The surface this binder covered had two parts: a largely greasy helical stretch, and a face of strands and loops where aromatic side chains lay among charged and polar ones. It belonged to LptC, the periplasmic protein of the LPS export ABC transporter, here from Flavobacteriaceae.

The target: MQKYKLHIIKNSVIALAMTLFFACKSNLEDVKQLSMSANDPVGISDSINVKYTDSGRLAANLISPKMYDYSNREFAFSEFPDGVVLHLYDDKNAQTTIISDYAIIYNNTDLIDLRGNVIAATPTKDTLFADQLYYDQSKEWLFTNRPATYRSKGYVTSGNGFDSDKDFKKAEILGVTGQFAVQE

The starting design, a helical minibinder of 70 residues: MSPWEEFQRMTPDEQEDAVREAYRVLRELLGEAQQAGDTAAAELLQEMLDALGEFFVLLKIEHKRQEAAQ

Modelled complex:
């Protein structure tokens, strides 16, 4: 590909992002309102321990003390006010564990919004600390634009964003604010 | 045709991929602004990334509503 074609694509993406940012301010308020709304739930469940299998193999395990079901809303969601522990398993049954103080699952979507003291740890002990983390199941994409710190390969890196695949093979801190070598 | 009209003509999957690509581009620009010590640009880019993430949530919800209407 020629350099000009890449430059044109990058500029077009920036223009789209600016347009989306300005065109959707009221929609952003609606999303905020949805995630913060407090009406009576349809149901309340205690001691959640849900196992998801794929092709006869354990793919994920969600554990939480409490879930509020708001499937009666136009924008239905489930809320986990007392936190979650989410175990994700790869094709070799290696476990990545993600914990948070709070979570929202937007019902009928493949998007999970994890909030508050988010900690994710891989089987190789690579560890993410973040204020918030999105997980998109269909794209297998972990991301945040909030402060995050990532410990891996003898370094602790802090920044204002994180992007990764679900297995942390392509993990990256963005907007780096600090980096330190450490000994374990 | 405006960028918004072009976006609206995309399929749901294309729209989601476009937002993901926009997120990637803005994060690269944020990294460049941080390296250059351009704090004003970095702050703006962080705000844009926050808004884009929340827009992605709205987009996912709307796409699910469209599926249910079929």
């Amino acid at each position: 590909m020629q350099k000009y074609k890449l430059h044109i694509i990058k500029n077009s993406v920036i223009a789209l992002a600016m347009t989306l940012f300005f065109a959707c301010k009221s929609n952003l308020e609606d999303v905020k309102q949805l995630s913060m709304s407090a009406n009576d739930p349809v149901g309340i469940s205690d001691s959640i321990n849900v196992k998801y299998t794929d092709s006869g193999r354990l793919a994920a395990n969600l554990i939480s003390p409490k879930m509020y079901d708001y499937s009666n809303r136009e924008f239905a969601f489930s809320e986990f006010p007392d936190g979650v522990v989410l175990h994700l398993y790869d094709d070799k049954n290696a476990q990545t564990t993600i914990i948070s103080d709070y979570a929202i699952i937007y019902n009928n979507t493949d998007l999970i919004d994890l909030r508050g003291n988010v900690i994710a740890a891989t089987p190789t002990k690579d560890t993410l600390f973040a204020d918030q983390l999105y997980y998109d199941q269909s794209k297998e994409w972990l991301f945040t634009n909030r402060p995050a710190t990532y410990r891996s390969k003898g370094y602790v890196t802090s920044g204002n964003g994180f992007d990764s695949d679900k297995d942390f093979k392509k993990a990256e801190i963005l907007g780096v604010t600090g980096q330190f070598a450490v000994q374990e | 045709m405006s960028p918004w009209e072009e976006f609206q003509r995309m399929t749901p999957d294309e729209q989601e991929d476009a937002v993901r690509e926009a997120y990637r581009v803005l994060r690269e620009l944020l990294g460049e602004a941080q390296q250059a010590g351009d704090t004003a640009a970095a702050e703006l880019l962080q705000e844009m990334l926050d808004a884009l993430g929340e827009f992605f949530v709205l987009l996912k919800i709307e796409h699910k509503r469209q599926e249910a209407a079929q």

Every structure and binding outcome here was computed, with no measured affinity behind it. A script chose the replacements, always making them in the binder and always in the best design so far.

## Mutant 1: positions 20, 21 and 23

The mutant p.Arg20Phe/p.Glu21Asp/p.Tyr23Glu altered the binder's second helix. Arg20 had rested on target Trp141, Glu21 had grazed target Val13, and Tyr23 had lain against target Trp141, Phe143 and Asn145. The predicted interface was about as stable as before, so the starting design stayed. The mutant could not be placed reliably on the target, leaving its contacts unknown.

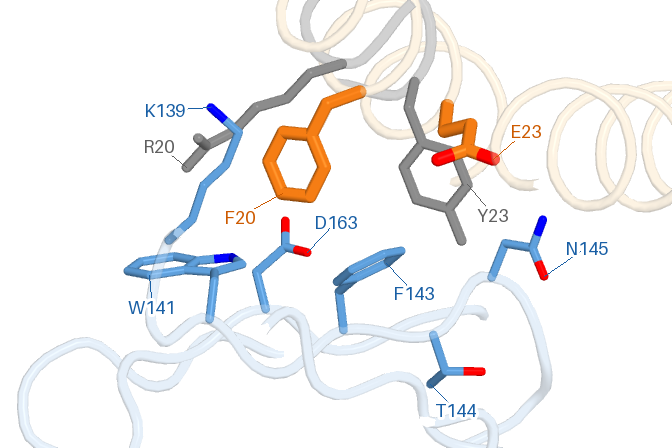
The replacements p.Tyr23Glu/p.Arg20Phe, with old side chains gray, new ones orange and target residues, including Trp141, Phe143 and Asn145, blue. Only one of the repeated predictions is pictured each time, with dashes for its possible hydrogen bonds; the text goes by what most predictions agree on, which may be fewer bonds.

## Mutant 2: position 65

In the third helix, p.Arg65Phe replaced an arginine that only brushed target Glu74 and Phe75. It was predicted to leave the binder essentially unchanged and was not kept. Where the new ring settled was uncertain.

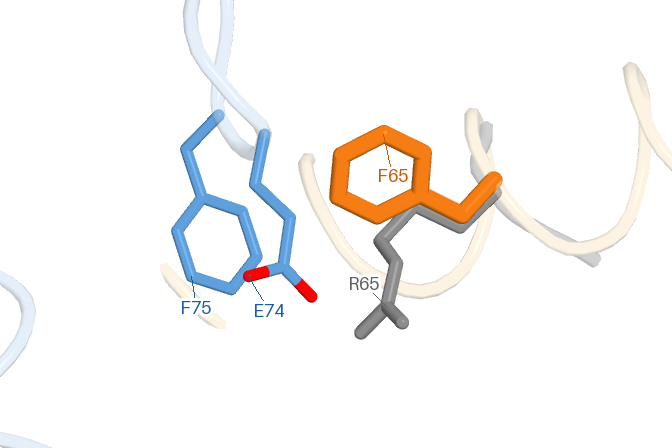
The replacement p.Arg65Phe, laid onto the earlier design's pose beside target Glu74 and Phe75.

## Mutant 3: positions 29, 54 and 60

Before p.Leu29Ile/p.Glu54Ile/p.Lys60Ala, binder Leu29 touched target Ile14, Glu54 touched target Leu28, and Lys60 formed salt bridges with target Asp110 and Asp136. Together the replacements shifted predicted binding unfavorably and were dropped. No dependable pose emerged, though the lost lysine charge was one possible cause.

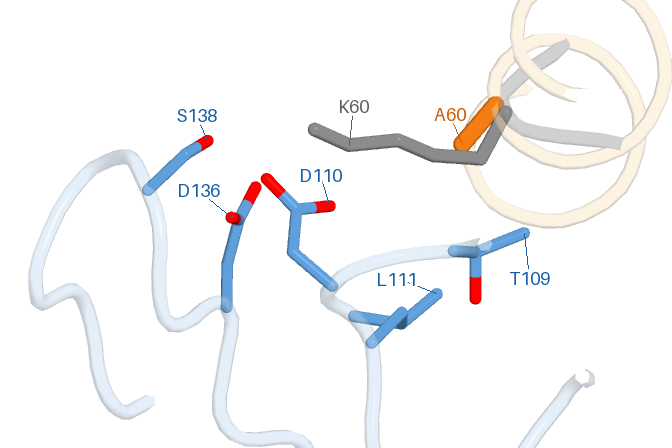
The replacement p.Lys60Ala, laid onto the earlier design's pose near target Asp110, Asp136 and Ser138.

## Mutant 4: positions 27, 56 and 64

Next came p.Arg27Glu/p.Phe56Met/p.Lys64Ala. Binder Arg27 had paired with target Asp163, Phe56 had nestled against target Leu111, Asp136, Trp141 and Phe143, and Lys64 had met target Asn108 and Thr109. Predicted binding suffered, and the mutant was discarded. Its placement was unresolved, so either an acid facing Asp163 or lost aromatic packing could have contributed.

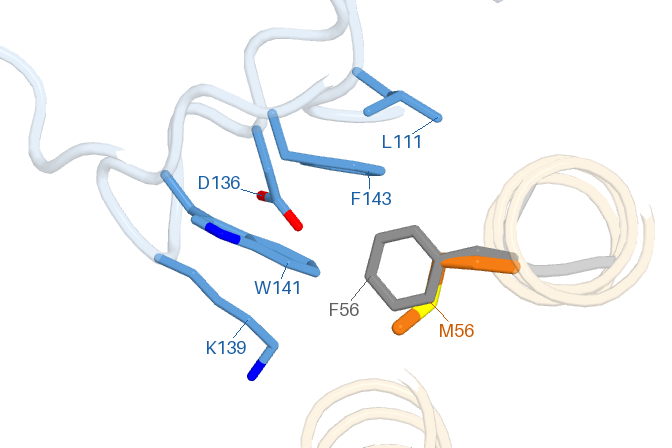
The replacement p.Phe56Met, laid onto the earlier design's pose among target Leu111, Trp141 and Phe143.

## Mutant 5: positions 27, 49 and 58

With p.Arg27Trp/p.Leu49Met/p.Leu58Ile, the binder exchanged the arginine beside target Asp163 and Leu174, a leucine on target Asn145, and another on target Asn27 and Val31. The computed interface was plausibly as stable as before, and the starting design remained. There was no trustworthy pose to explain this tolerance.

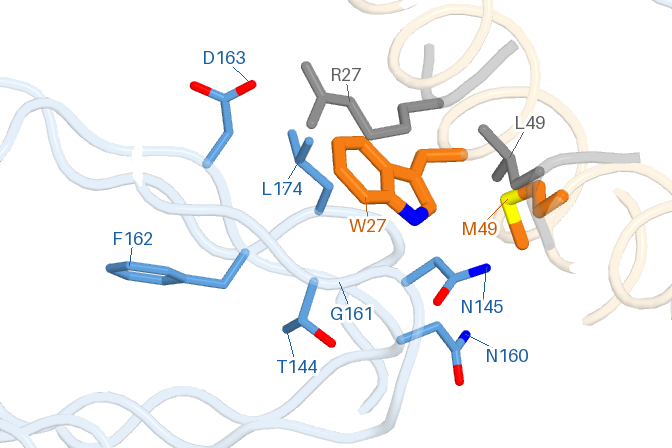
The replacements p.Arg27Trp/p.Leu49Met with target Asn145, Asp163 and Leu174.

## Mutant 6: position 23

On its own, p.Tyr23Lys removed a tyrosine that lay against target Trp141 and Phe143 and hydrogen-bonded to the backbone of target Thr144 and Asn145. The prediction was a poorer binder, which was set aside. Its contacts were uncertain, but lysine may have put unwelcome charge a helical turn from the binder's own Arg20.

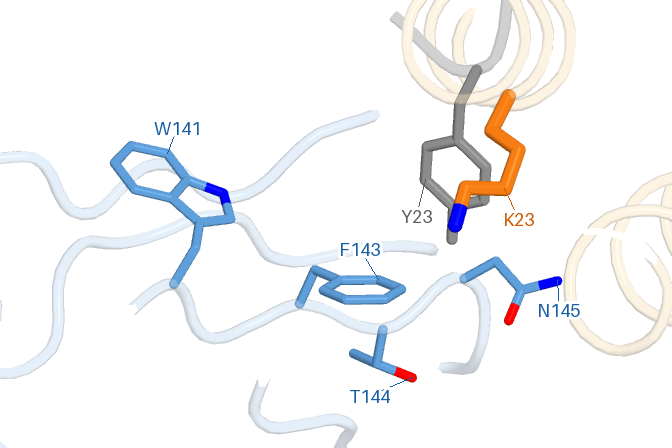
The replacement p.Tyr23Lys with target Trp141, Phe143, Thr144 and Asn145.

## Mutant 7: positions 20 and 23

The pair p.Arg20Ala/p.Tyr23Arg replaced neighbors that both leaned on target Trp141. It left predicted binding roughly where it was and was not adopted. The pose was again unclear. Perhaps a positive residue at binder position 23 was easier to accommodate without Arg20, although arginine and lysine also differ in shape.

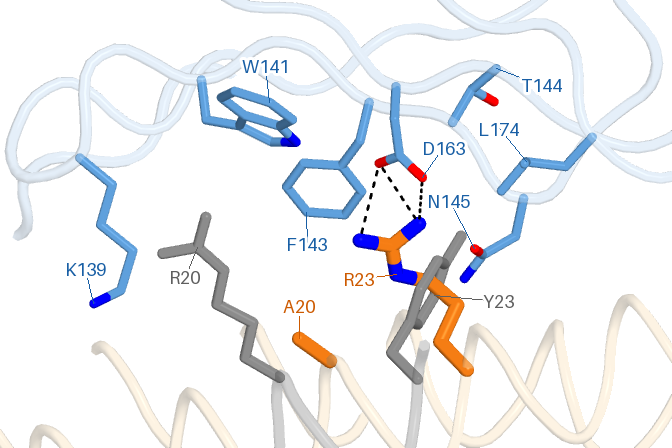
The replacements p.Tyr23Arg/p.Arg20Ala with target Trp141, Phe143 and Asp163.

## Mutant 8: position 60

Now alone, p.Lys60Ala trimmed the lysine that bridged target Asp110 and Asp136, touched target Leu111 and hydrogen-bonded to target Ser138. Modelled binding suffered, so lysine stayed. No reliable structure resulted, but alanine has neither the reach nor the charge for that acidic patch, which could also account for mutant 3.

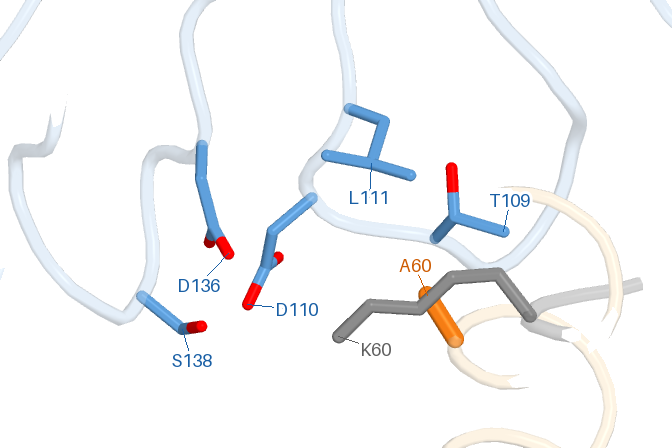
The replacement p.Lys60Ala with target Asp110, Leu111, Asp136 and Ser138.

## Mutant 9: position 46

In the third helix, p.Gln46Arg replaced a glutamine that skimmed target Asn145 and Asn160. The predicted interface was far more stable, and this became the best design so far.

Arg46 hydrogen-bonded to the backbone of target Asn145. Elsewhere, binder Arg24 gained a salt bridge to target Glu172 and packing against target Leu174, while binder Arg27 gained a hydrogen bond to Asn145 and binder Leu49 lost its own. The benefit may have come from this wider settling of the interface as much as from the arginine's bond.

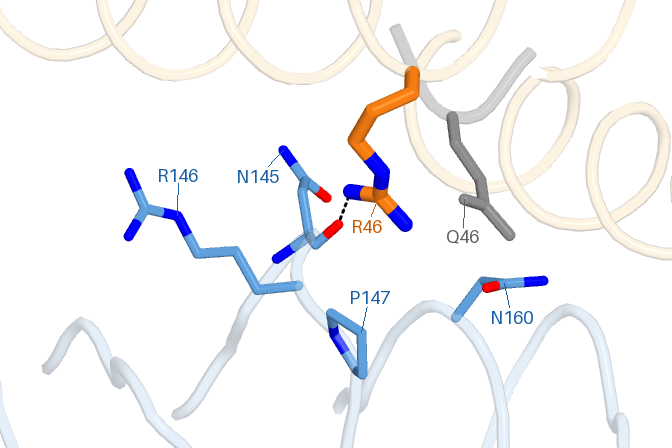
The replacement p.Gln46Arg with target Asn145, Arg146 and Asn160.

## Mutant 10: positions 20, 24 and 49

Before p.Arg20Val/p.Arg24Ile/p.Leu49Thr, binder Arg20 touched target Trp141, Arg24 paired with target Asp163 and Glu172, and Leu49 rested on target Asn145. The result was predicted to be a far poorer binder and was dropped. Losing Arg24's salt bridges was a plausible cause, but the pose was uncertain and that replacement was not tested alone.

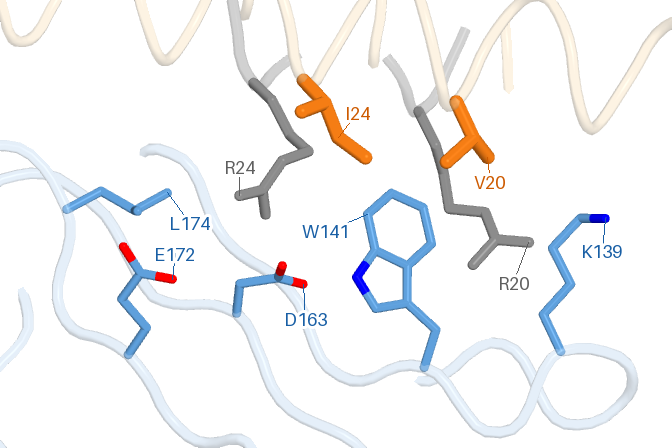
The replacements p.Arg24Ile/p.Arg20Val with target Trp141, Asp163 and Glu172.

## Mutant 11: positions 22 and 60

The mutant p.Ala22Thr/p.Lys60Arg changed an alanine that scarcely reached target Val13 and Ala17, and the lysine then engaging target Thr109, Asp136 and Ser138. It shifted predicted binding favorably, and both replacements were carried forward.

Thr22 now sat against Val13 and Ala17 on the target helix. Arg60 kept the salt bridge and hydrogen bond, adding contact with target Leu111 and a bond to the backbone of target Thr109. Either threonine's extra bulk or arginine's broader hydrogen-bonding head could have helped.

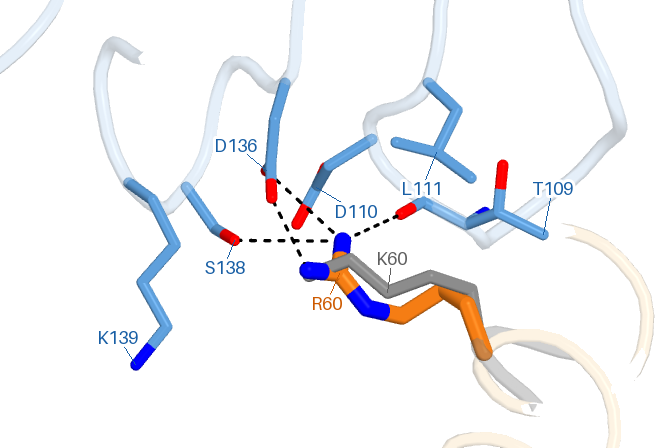
The replacement p.Lys60Arg with target Thr109, Leu111, Asp136 and Ser138.

## Mutant 12: positions 27 and 65

Two binder arginines changed in p.Arg27Glu/p.Arg65Gln. Arg27 had paired with target Asp163 and hydrogen-bonded to target Thr144 and Asn145, while Arg65 had touched target Phe75 and bonded to the backbone of target Glu74. Predicted binding suffered badly, and both arginines stayed. No pose was dependable, but as in mutant 4, repulsion between Glu27 and the target's aspartate was a reasonable suspect, especially since uncharged tryptophan had been tolerated.

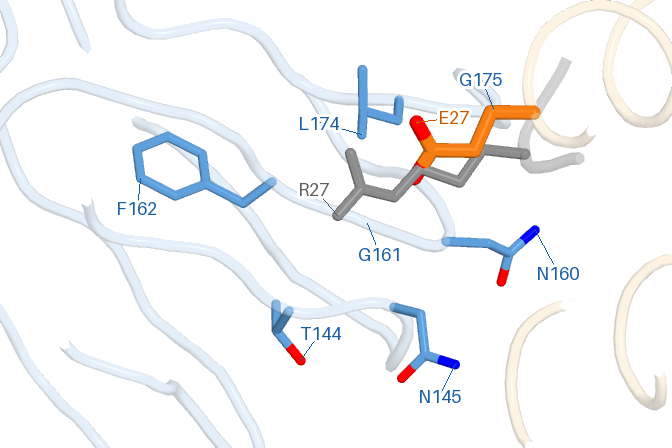
The replacement p.Arg27Glu with target Thr144, Asn145, Asn160 and Leu174.

## Mutant 13: position 28

In the second helix, p.Glu28Ala removed a glutamate that hydrogen-bonded to the backbone of target Gly175. The modelled interface was less stable, and glutamate was retained. Alanine hardly reached Gly175, and a new bond from binder Arg46 to target Asn160 apparently did not compensate.

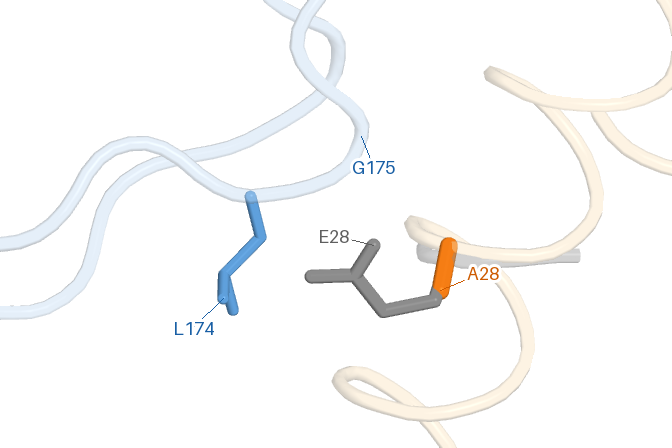
The replacement p.Glu28Ala with target Leu174 and Gly175.

## Mutant 14: positions 29 and 31

Before p.Leu29Tyr/p.Gly31Ser, binder Leu29 lay on target Lys10 and Ile14, and Gly31 grazed target Asn160 and Gly175. The binder was predicted to be about as good as before, so neither replacement was kept. Tyr29 held the same partners, while Ser31 met Gly175 and bonded to the backbone of target Val176. That bond may only have repaid the cost of displacing water.

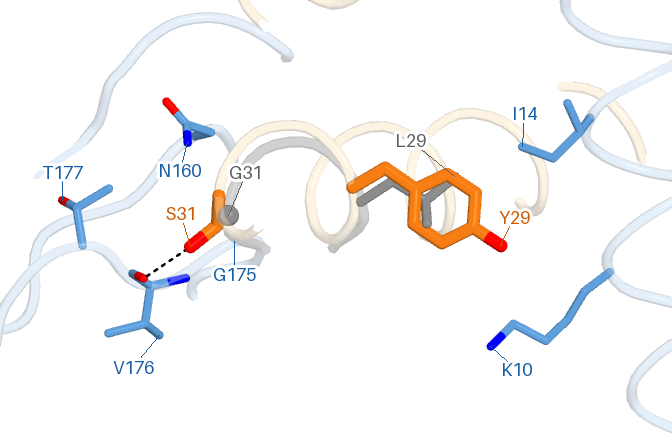
The replacements p.Gly31Ser/p.Leu29Tyr with target Lys10, Ile14, Gly175 and Val176.

## Mutant 15: position 54

The replacement p.Glu54Asp shortened a third-helix side chain resting on target Leu28. It left computed binding about where it was and was not adopted. Asp54 touched target Val31 instead, and binder Glu47 lost contact with target Phe21. Neither acid at position 54 made a salt bridge to the target, perhaps explaining why length mattered little.

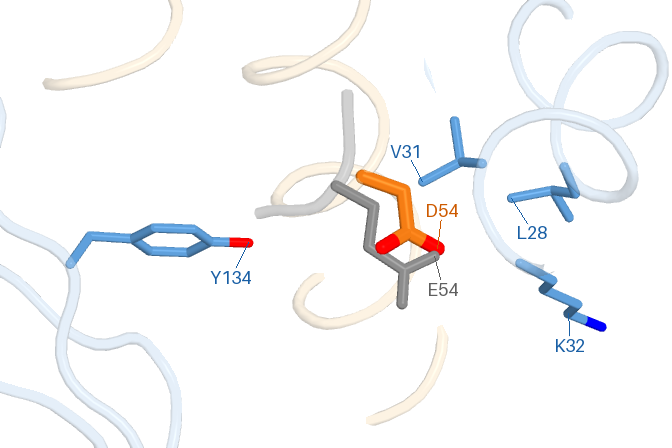
The replacement p.Glu54Asp with target Leu28 and Val31.

## Mutant 16: positions 60, 61 and 65

The mutant p.Arg60Leu/p.Ile61Tyr/p.Arg65Ile reworked the end of the third helix. Arg60 had bonded to target Thr109, Asp136 and Ser138, Ile61 had touched target Phe75, and Arg65 had engaged target Glu74 and Phe75. Predicted binding suffered greatly, and the mutant was discarded.

Leu60 still packed but lost its polar bonds, and Ile65 found no lasting partner. Tyr61 reached target Phe75, Tyr106 and Thr109 and bonded to the backbone of target Ala76. The missing charge at position 60 was the likeliest cause, echoing mutant 8.

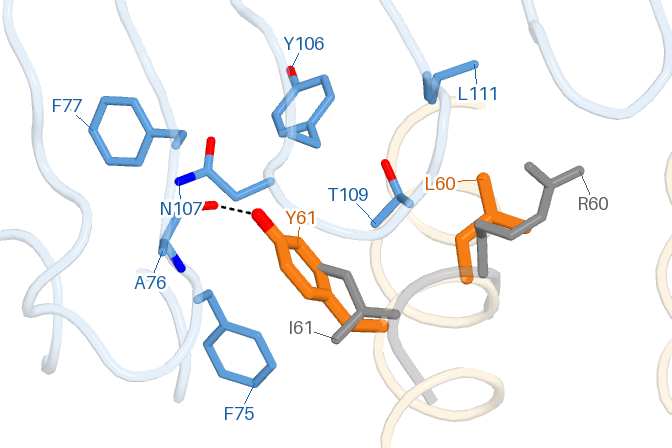
The replacements p.Arg60Leu/p.Ile61Tyr with target Phe75, Tyr106, Thr109 and Leu111.

## Mutant 17: positions 21, 23 and 61

Before p.Glu21Ala/p.Tyr23Gln/p.Ile61Phe, binder Glu21 had no consistent target partner, Tyr23 covered target Trp141, Phe143 and Asn145, and Ile61 touched target Phe75. The predicted interface was more stable, making this the best design so far.

Phe61 spread across target Phe75, Tyr106 and Thr109, Gln23 kept only Asn145, and Ala21 remained unengaged. Binder Arg20 moved from target Trp141 to Phe143 and paired with target Asp163. Both the aromatic packing and that salt bridge were plausible contributors.

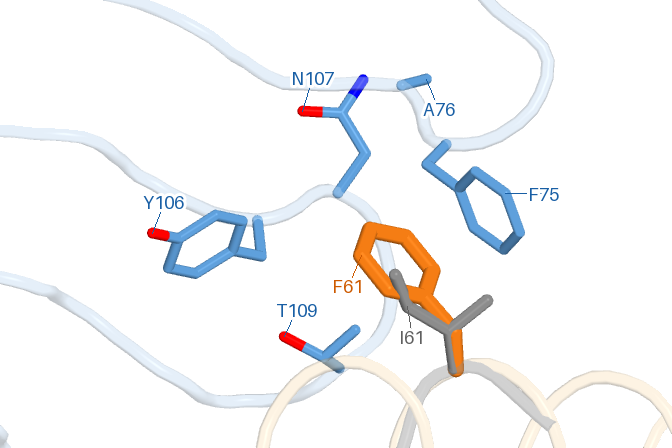
The replacement p.Ile61Phe with target Phe75, Tyr106 and Thr109.

## Mutant 18: positions 23 and 46

In p.Gln23Met/p.Arg46Gln, the outgoing glutamine had touched target Asn145, and the arginine had bonded to that residue's backbone while lying near the like charge of target Arg146. The prediction was an essentially unchanged binder, which was not kept.

Met23 added contact with target Phe143, and Gln46 preserved the backbone bond, but binder Arg20 lost its salt bridge. Gains and losses may have cancelled, and in this setting the bond at position 46 did not appear to require arginine.

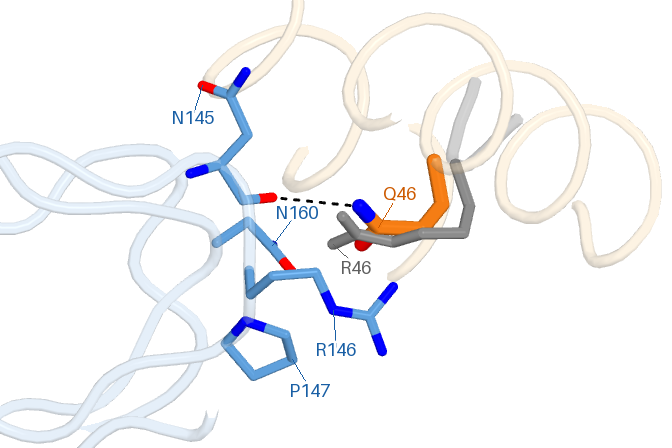
The replacement p.Arg46Gln with target Asn145, Arg146 and Asn160.

## What the predictions favored

The overall best was mutant 17, predicted to bind far better than the start. It carried p.Glu21Ala/p.Ala22Thr/p.Tyr23Gln/p.Gln46Arg/p.Lys60Arg/p.Ile61Phe.

Its sequence: MSPWEEFQRMTPDEQEDAVRATQRVLRELLGEAQQAGDTAAAELLREMLDALGEFFVLLRFEHKRQEAAQ

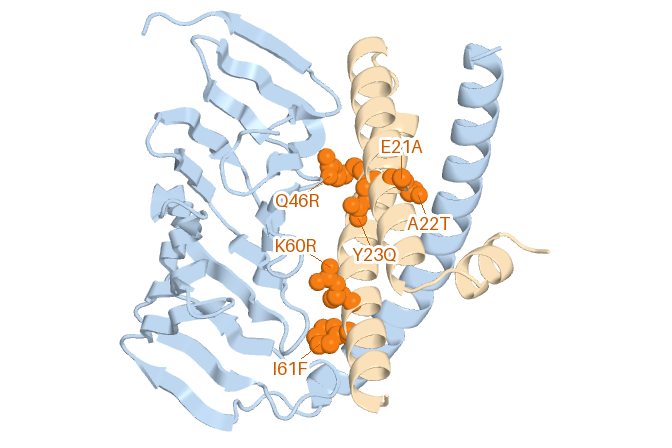
The whole final complex, with the target pale blue, the binder pale orange and side chains that differ from the start as orange spheres.

The predictions favored long, positive binder side chains facing the target's acids: position 60 at target Asp136, and positions 20, 24 and 27 around target Asp163, with 24 also reaching target Glu172. They also favored polar side chains able to reach the target's backbone, from position 28 to Gly175 and from position 46 to Asn145. Arg46 alone gave a large predicted gain, although glutamine later served about as well alongside Met23.

Hydrophobic packing completed the modelled interface. Binder Trp4, Phe7, Leu26, Met48 and Phe55, none of them varied, covered the target's greasy helical stretch. Binder Phe56 lay on target Leu111 and Phe143, and Phe61 on target Phe75 and Tyr106, though neither ring's contribution was isolated. Positions 23, 29 and 54 accepted some alternatives.

The predictions argued against alanine at binder position 28 or 60, and against lysine at 23 in the starting design. With less certainty, because other replacements came along, they also disfavored leucine at 60, isoleucine at 24 and glutamate at 27.